User: How does this starting nanobody sit on its target, an anti-sigma factor antagonist from Herbidospora?

Target: MKTRLHISSRREGGIGVLAPEGEIDAVTRSILAAALSEALAAPGTRLILDLSGVTFLDSGGLGTISDQHRAARENGGMLSVYGGDPRRTRVLWLTGMADWLPVHPDLTTALAAIRER

Starting nanobody: EVQLQASGGGLVQAGGSLRLSCAASGSSFNLVIMAWYRQSPGKERELVAKSFFSLTKYADSVKGRFTISNDAAKNTVDLQMNSLKPEDTAVYYCNANFVRESPDGFVKLDVWGQGTQVTVSS

Backbone model:
């Protein structure tokens, strides 16, 4: 049985990018949390969470992302979000998450913003 | 249906502390932006503090003195107010914003509690 969430990682010009694919919900949230925590473990780490492969995102997933952003900032780093397709991650935009943490409509903008820090 | 009830107001001397509590009842919701606002007579209602999960923001006039916190077990959001000043005198209101899924997409809900009076004497 395949899990409903797979998480890959890559680098874009020295910046880590974590790319979940599938559904983020009560069953899979811990997978996302563990991957983010590991990717952000080193002090000062700057990471983009690429949601373009996410097909469903619940409110608990927003909580997970928010918690990891706070933890990253406390550790001198940054978690920035590329929101992907607004139709699939619409809860992210409707809740105004961009008022609370860096959320960008495209990867180029996310990379530019994270590098200026 | 979500209903909010604010409590904990009262009279306190300048430099004192109060803790306001906002209890949510009704349907459980996974996503809540919780906030405290205040309004003095003849003035516009103003944001005091808000939270989005573990993230918080404060008005400049209260930063460092007030702390917003959530208690999921009690379905409450509290406002700890320290180093109170006469300028903090107001009716304090709690507010919740959340998104509910519907057949036509998402519906944004905005719920307000009744106010609780805070009076800070000099």
């Amino acid at each position: 049985m395949k899990t409903r969430l797979h998480i890959s990682s890559r680098r874009e010009g020295g910046i880590g990018v974590l790319a979940p694919e599938g559904e983020i919900d009560a069953v899979t949230r811990s997978i996302l949390a563990a991957a983010l925590s590991e990717a952000l473990a080193a002090p000062g780490t700057r990471l983009i969470l690429d949601l373009s492969g996410v097909t469903f995102l619940d409110s608990g997933g927003l909580g997970t992302i928010s918690d990891q952003h706070r933890a990253a900032r406390e550790n001198g780093g940054m978690l920035s979000v590329y929101g992907g397709d607004p139709r699939r991650t619409r809860v992210l935009w409707l809740t105004g998450m961009a008022d609370w943490l860096p959320v960008h409509p495209d990867l180029t903008t996310a990379l530019a913003a994270i590098r200026e820090r | 249906e979500v209903q909010l009830q604010a409590s904990g107001g009262g009279l306190v001397q300048a430099g004192g502390s109060l803790r306001l509590s906002c209890a949510a009842s009704g349907s459980s919701f996974n996503l809540v932006i919780m906030a405290w606002y205040r309004q003095s007579p003849g003035k516009e209602r103003e944001l005091v503090a808000k939270s989005f999960f573990s993230l918080t923001k404060y008005a400049d006039s209260v930063k460092g003195r007030f702390t917003i916190s959530n208690d999921a077990a009690k379905n409450t959001v509290d406002l700890q107010m320290n180093s109170l000043k006469p300028e903090d005198t107001a009716v304090y209101y709690c507010n919740a914003n959340f998104v509910r899924e519907s057949p036509d997409g998402f519906v944004k809900l905005d719920v307000w509690g009744q106010g609780t009076q805070v009076t800070v004497s000099s």

Advisor: Its CDR2 loop lies against the target's Leu62–Arg70 helical stretch and Trp100, while CDR3 meets target Arg90, Val91 and Leu94. Numbering is sequential along each chain, not by antibody convention. All structures and binding effects here are computed, not measured.

User: The first mutant puts isoleucine in place of binder Ser51 and arginine in place of Ser54. Is it predicted to retain, exceed or fall short of the starting binding?

Advisor: Ser51 grazes target Trp100; Ser54 hydrogen-bonds to target Asp67 and Arg70. Predicted binding falls far short. No reliable pose emerges, perhaps because arginine repels Arg70, though neither mutation is isolated.

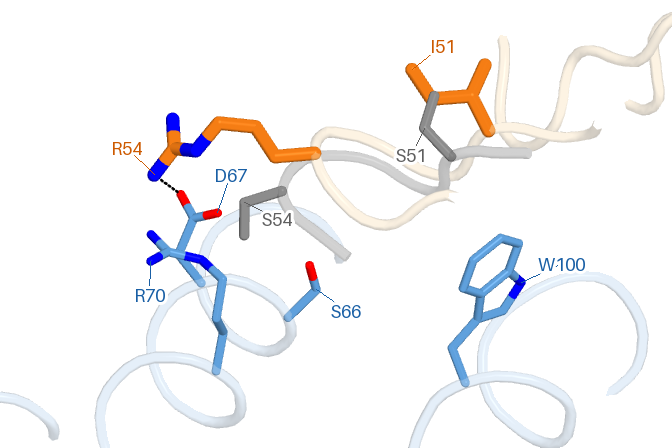
Arg54 and Ile51 near target Asp67, Arg70 and Trp100, with old side chains gray, new ones orange and target residues blue. The close-ups each come from a single predicted structure, whose polar contacts are dashed; the text counts only contacts that most of the models share.

User: Would aspartate in place of Asn30 and glycine in place of Phe53 improve our binder?

Advisor: Asn30 brushes target Ser59; Phe53 rests on target Leu62, Gly63 and Ser66. No, a large predicted setback. Placement becomes uncertain, plausibly because glycine leaves that helix uncovered.

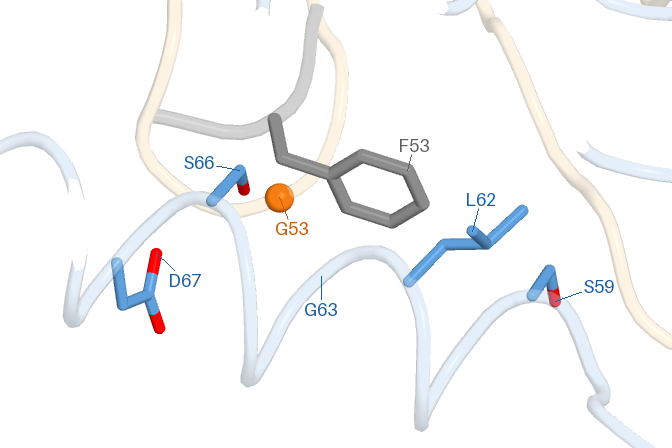
Glycine replacing Phe53, near target Leu62, Gly63 and Ser66.

User: With tyrosine in place of Leu55, is the nanobody predicted to bind more tightly?

Advisor: Leu55 nestles among target Ser66, Arg70 and Trp100. No, far less tightly in the prediction. It finds no dependable pose, suggesting the ring is too bulky there.

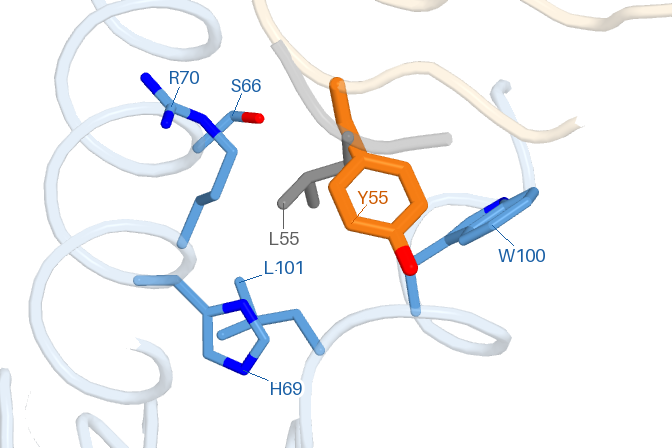
Tyrosine replacing Leu55, near target Ser66, Arg70 and Trp100.

User: Is computed binding worse or better with isoleucine in place of Leu55 and lysine in place of binder Thr56?

Advisor: Leu55 fills that niche, and Thr56 skims target Trp100. Much worse, as modelled, with no settled pose. Either isoleucine's different branching or the added charge could be responsible.

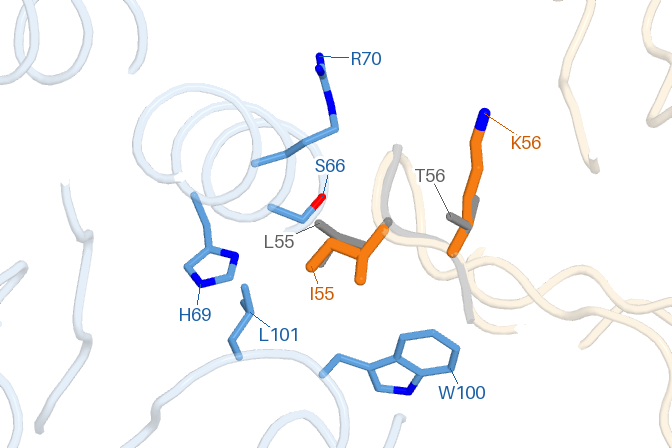
Ile55 and Lys56 mutations near target Arg70 and Trp100.

User: How does threonine in place of Ser51, with tyrosine in place of Phe53, compare with the running best?

Advisor: Ser51 lightly meets target Trp100; Phe53 covers the target helix. Predicted binding falls short. Tyr53 hydrogen-bonds to target Ser59's backbone but leaves Ser66, and binder Phe52 loses target Leu62. The bond apparently cannot repay the lost packing.

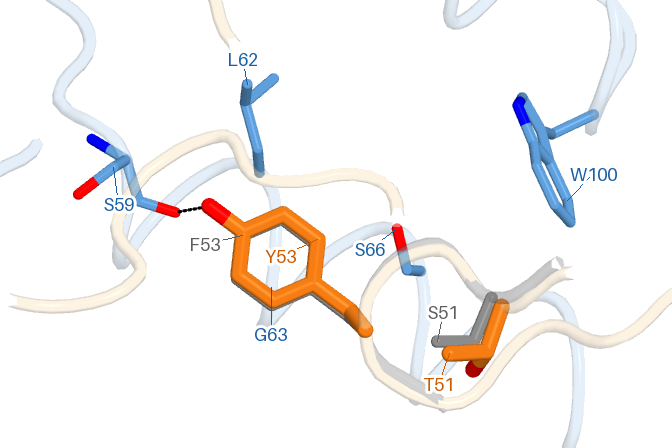
Tyr53 and Thr51 mutations near target Ser59, Leu62 and Trp100.

User: Would glycine in place of binder Leu31 and aspartate in place of Leu55 be an improvement?

Advisor: Leu31 has no lasting contact; Leu55 touches target Ser66, Arg70 and Trp100. No, a severe computed setback, without a credible pose. Burying a charge beside Trp100 may be costly, even with Arg70 nearby.

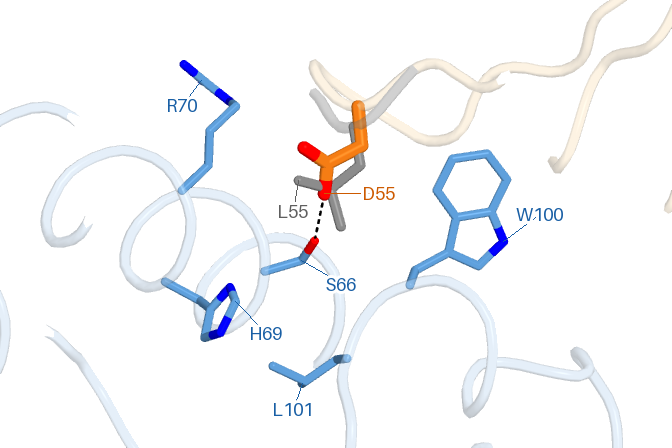
Aspartate replacing Leu55, near target Arg70 and Trp100.

User: Is the binder expected to hold more tightly with histidine in place of Phe53, isoleucine in place of Lys57 and tryptophan in place of Phe106?

Advisor: On the target, Phe53 covers the helix, Lys57 meets Trp100 and Asp99's backbone, and Phe106 touches Arg90, Val91 and Leu94. No, it is predicted to hold far less tightly. Without a trustworthy pose, the cause stays unclear.

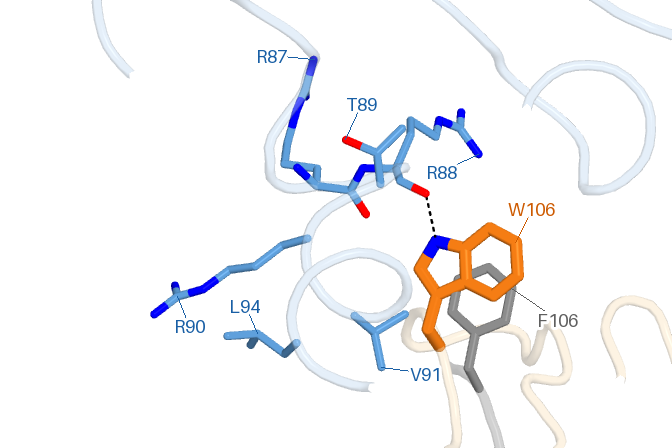
Tryptophan replacing Phe106, near target Arg90, Val91 and Leu94.

User: Is modelled binding worse or better with only tyrosine in place of Phe53?

Advisor: Phe53 lies over target Leu62, Gly63 and Ser66. Far worse, by prediction, with no clear pose. The hydroxyl may fit poorly; why the earlier mutant with Thr51 suffers less is unexplained.

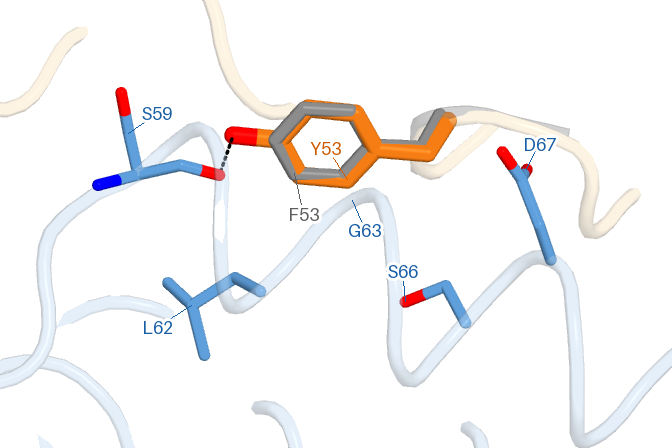
Tyrosine replacing Phe53, near target Ser59, Leu62 and Gly63.

User: Does isoleucine in place of Phe53 match, exceed or fall short of the running best?

Advisor: The ring covers target Gly63 and its neighbours. Computed binding falls far short, and placement is unresolved. Branching next to the backbone probably suits this shallow surface badly.

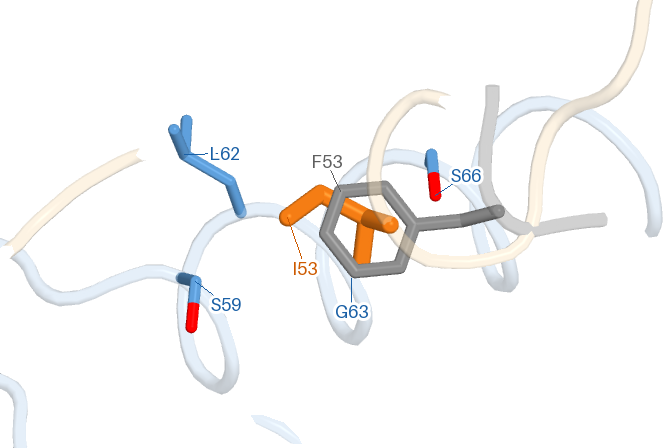
Isoleucine replacing Phe53, near target Leu62, Gly63 and Ser66.

User: Would switching to threonine in place of Phe106 improve our hit?

Advisor: Phe106 leans on target Arg90, Val91 and Leu94. Yes, a large predicted improvement, making this the running best. Thr106 keeps Val91 and Leu94 and hydrogen-bonds through its backbone to Arg90, while binder Phe53 gains target Ser59. A smaller side chain may let CDR3 settle closer.

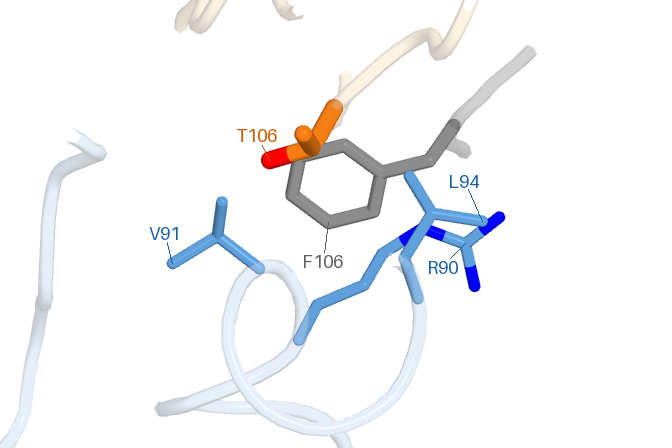
Threonine replacing Phe106, near target Arg90, Val91 and Leu94.

User: Is that design predicted to bind more tightly with glutamate in place of Phe53 and glycine in place of Ser54?

Advisor: Phe53 now covers target Ser59, Leu62 and Gly63; Ser54 bonds to target Asp67 and Arg70. No, far less tightly, as modelled. No convincing pose remains, perhaps because nonpolar packing and a bonding hydroxyl disappear together.

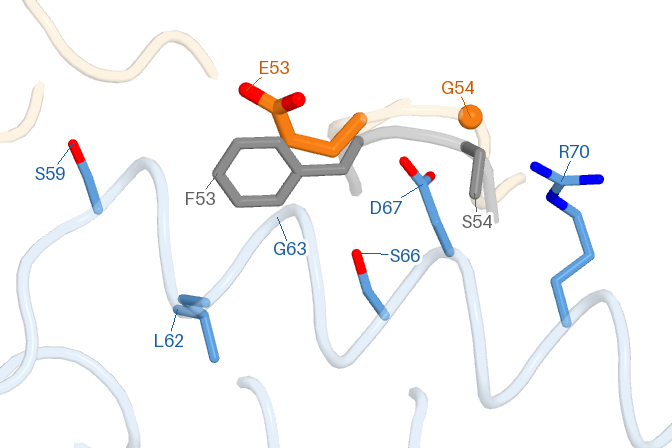
Glu53 and Gly54 mutations near target Leu62, Asp67 and Arg70.

User: Is expected binding worse or better with asparagine in place of Phe53 and valine in place of Thr106?

Advisor: Phe53 covers that same patch; Thr106 meets target Arg90, Val91 and Leu94. Much worse, in the prediction. Asn53 bonds to target Asp67 and Gly63's backbone, Val106 keeps only Leu94, and binder Lys50 gains a salt bridge to target Asp99. These polar gains seem not to offset lost packing.

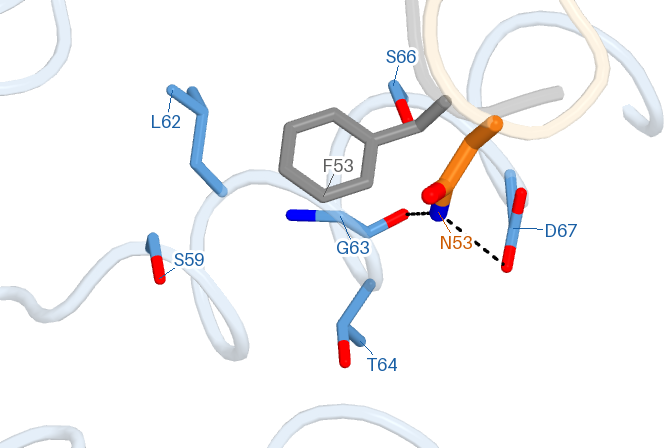
Asparagine replacing Phe53, near target Gly63 and Asp67.

User: Where does threonine in place of Lys57 stand against the running best?

Advisor: Lys57 lies against target Trp100 and hydrogen-bonds to Asp99's backbone. Expected binding falls short. Thr57 keeps Trp100 but loses the bond, probably for lack of reach.

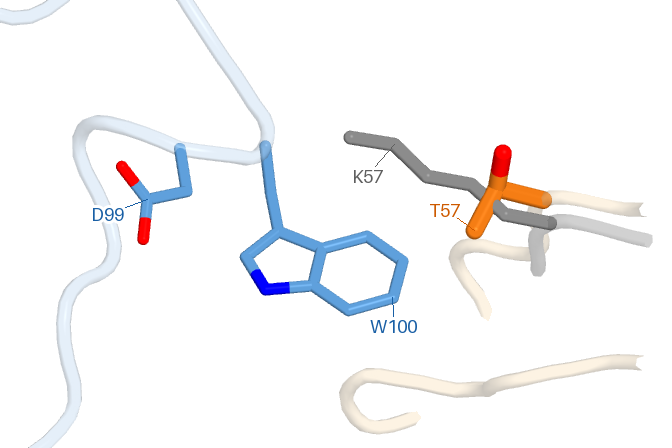
Threonine replacing Lys57, near target Asp99 and Trp100.

User: Would aspartate in place of Gly105 and leucine in place of Lys108 improve the binder?

Advisor: Gly105 has no stable contact; Lys108 touches target Leu94 and bonds to its backbone. Yes, a predicted improvement, and both carry forward. Asp105 has no steady partner, while Leu108 keeps the packing without the bond. Leucine may suit this nonpolar neighbour, but other contacts are lost too, so the gain is not clearly explained.

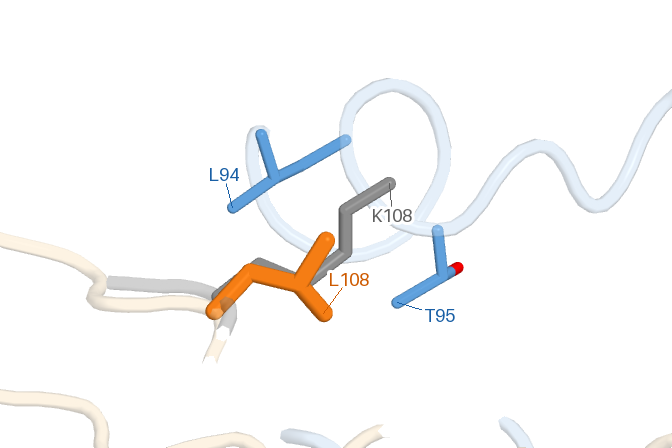
Leucine replacing Lys108, near target Leu94 and Thr95.

User: Is glutamate in place of Ser54 predicted to tighten binding?

Advisor: Here Ser54 hydrogen-bonds to target Asp67. No, modelled binding is weaker. Glu54 forms a salt bridge with target Arg70 but approaches the negative Asp67, and repulsion likely outweighs the gain.

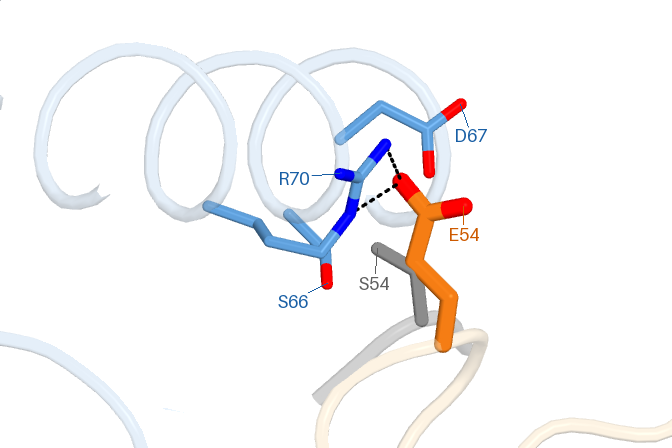
Glutamate replacing Ser54, near target Asp67 and Arg70.

User: Is predicted binding worse or better with leucine in place of Phe52, tyrosine in place of Phe53 and serine in place of Thr106?

Advisor: On the target, Phe52 touches Leu62, Thr95, Met97 and Trp100; Phe53 touches Leu62, Gly63 and Ser66; Thr106 touches Val91 and Leu94. Far worse, as computed. Leu52 keeps only Met97 and Trp100, while Tyr53 and Ser106 trade packing contacts for hydrogen bonds, apparently a poor exchange.

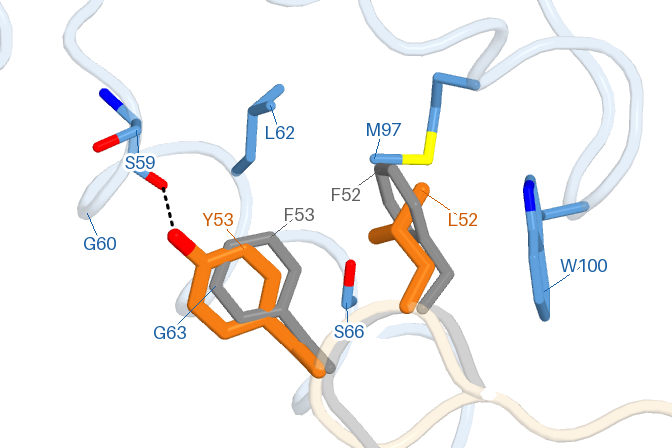
Tyr53 and Leu52 mutations near target Leu62, Met97 and Trp100.

User: Is leucine in place of both Phe52 and Phe53, with glutamine in place of Thr106, expected to retain, exceed or fall short of current binding?

Advisor: The old residues make the contacts just described. Predicted binding is roughly retained, and the running best stays. Leu52 again loses contacts, but Leu53 preserves the helix packing. Gln106 reaches target Phe56 and bonds to the backbones of target Leu57 and Val91, and binder Ser54 gains hydrogen bonds, possibly compensating.

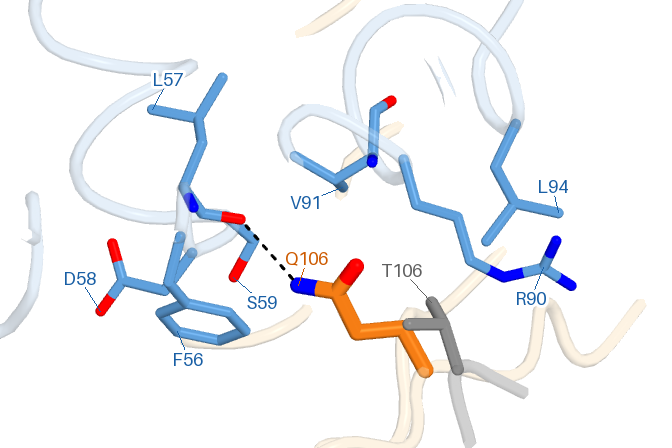
Glutamine replacing Thr106, near target Phe56, Leu57 and Val91.

User: Would serine in place of Met34, arginine in place of Pro103 and valine in place of Thr106 improve our binder?

Advisor: Only Thr106 has steady contacts, with target Val91 and Leu94. Yes, a predicted improvement, and all three are kept. Arg103 forms a salt bridge with target Glu23 and rests on Phe56, despite the target's nearby Arg4. Val106 touches target Arg90, Val91 and Leu94; Ser34 has no lasting contact. The wider footprint may help, though no mutation is isolated.

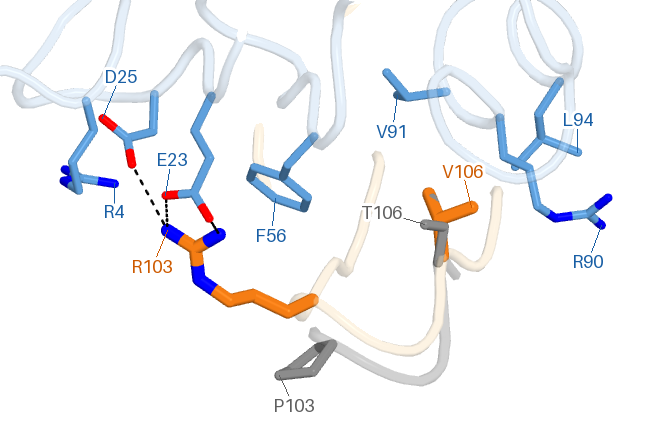
Val106 and Arg103 mutations near target Glu23, Phe56 and Leu94.

User: Which design is best overall, and what does this target want?

Advisor: The best carries Ser34, Arg103, Asp105, Val106 and Leu108. It is predicted to bind far better than the start, with a confidently modelled interface.

Final nanobody: EVQLQASGGGLVQAGGSLRLSCAASGSSFNLVISAWYRQSPGKERELVAKSFFSLTKYADSVKGRFTISNDAAKNTVDLQMNSLKPEDTAVYYCNANFVRESRDDVVLLDVWGQGTQVTVSS

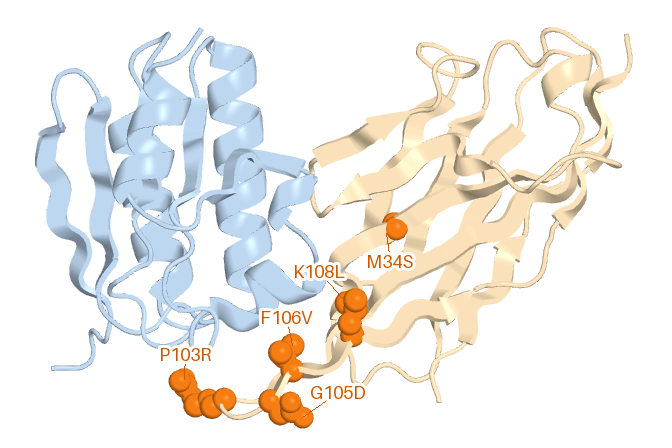
The final complex, target pale blue and binder pale orange, with changed side chains as orange spheres.

The predictions favor preserving CDR2: Phe52 against target Leu62, Met97 and Trp100, Phe53 over target Gly63, and Leu55 between target Arg70 and Trp100. Around this nonpolar core, they favor a small, neutral hydrogen-bonding residue at binder position 54 and lysine's reach at 57. They disfavor polar or beta-branched replacements at 53, where leucine is tolerated in one combination, along with charge at 54 and bulk or charge at 55.

In CDR3, they favor compact threonine or valine over an aromatic ring at 106, facing target Val91 and Leu94. Leucine at 108 beside target Leu94 and arginine at 103 beside target Glu23 also look useful, although each appears only alongside other mutations.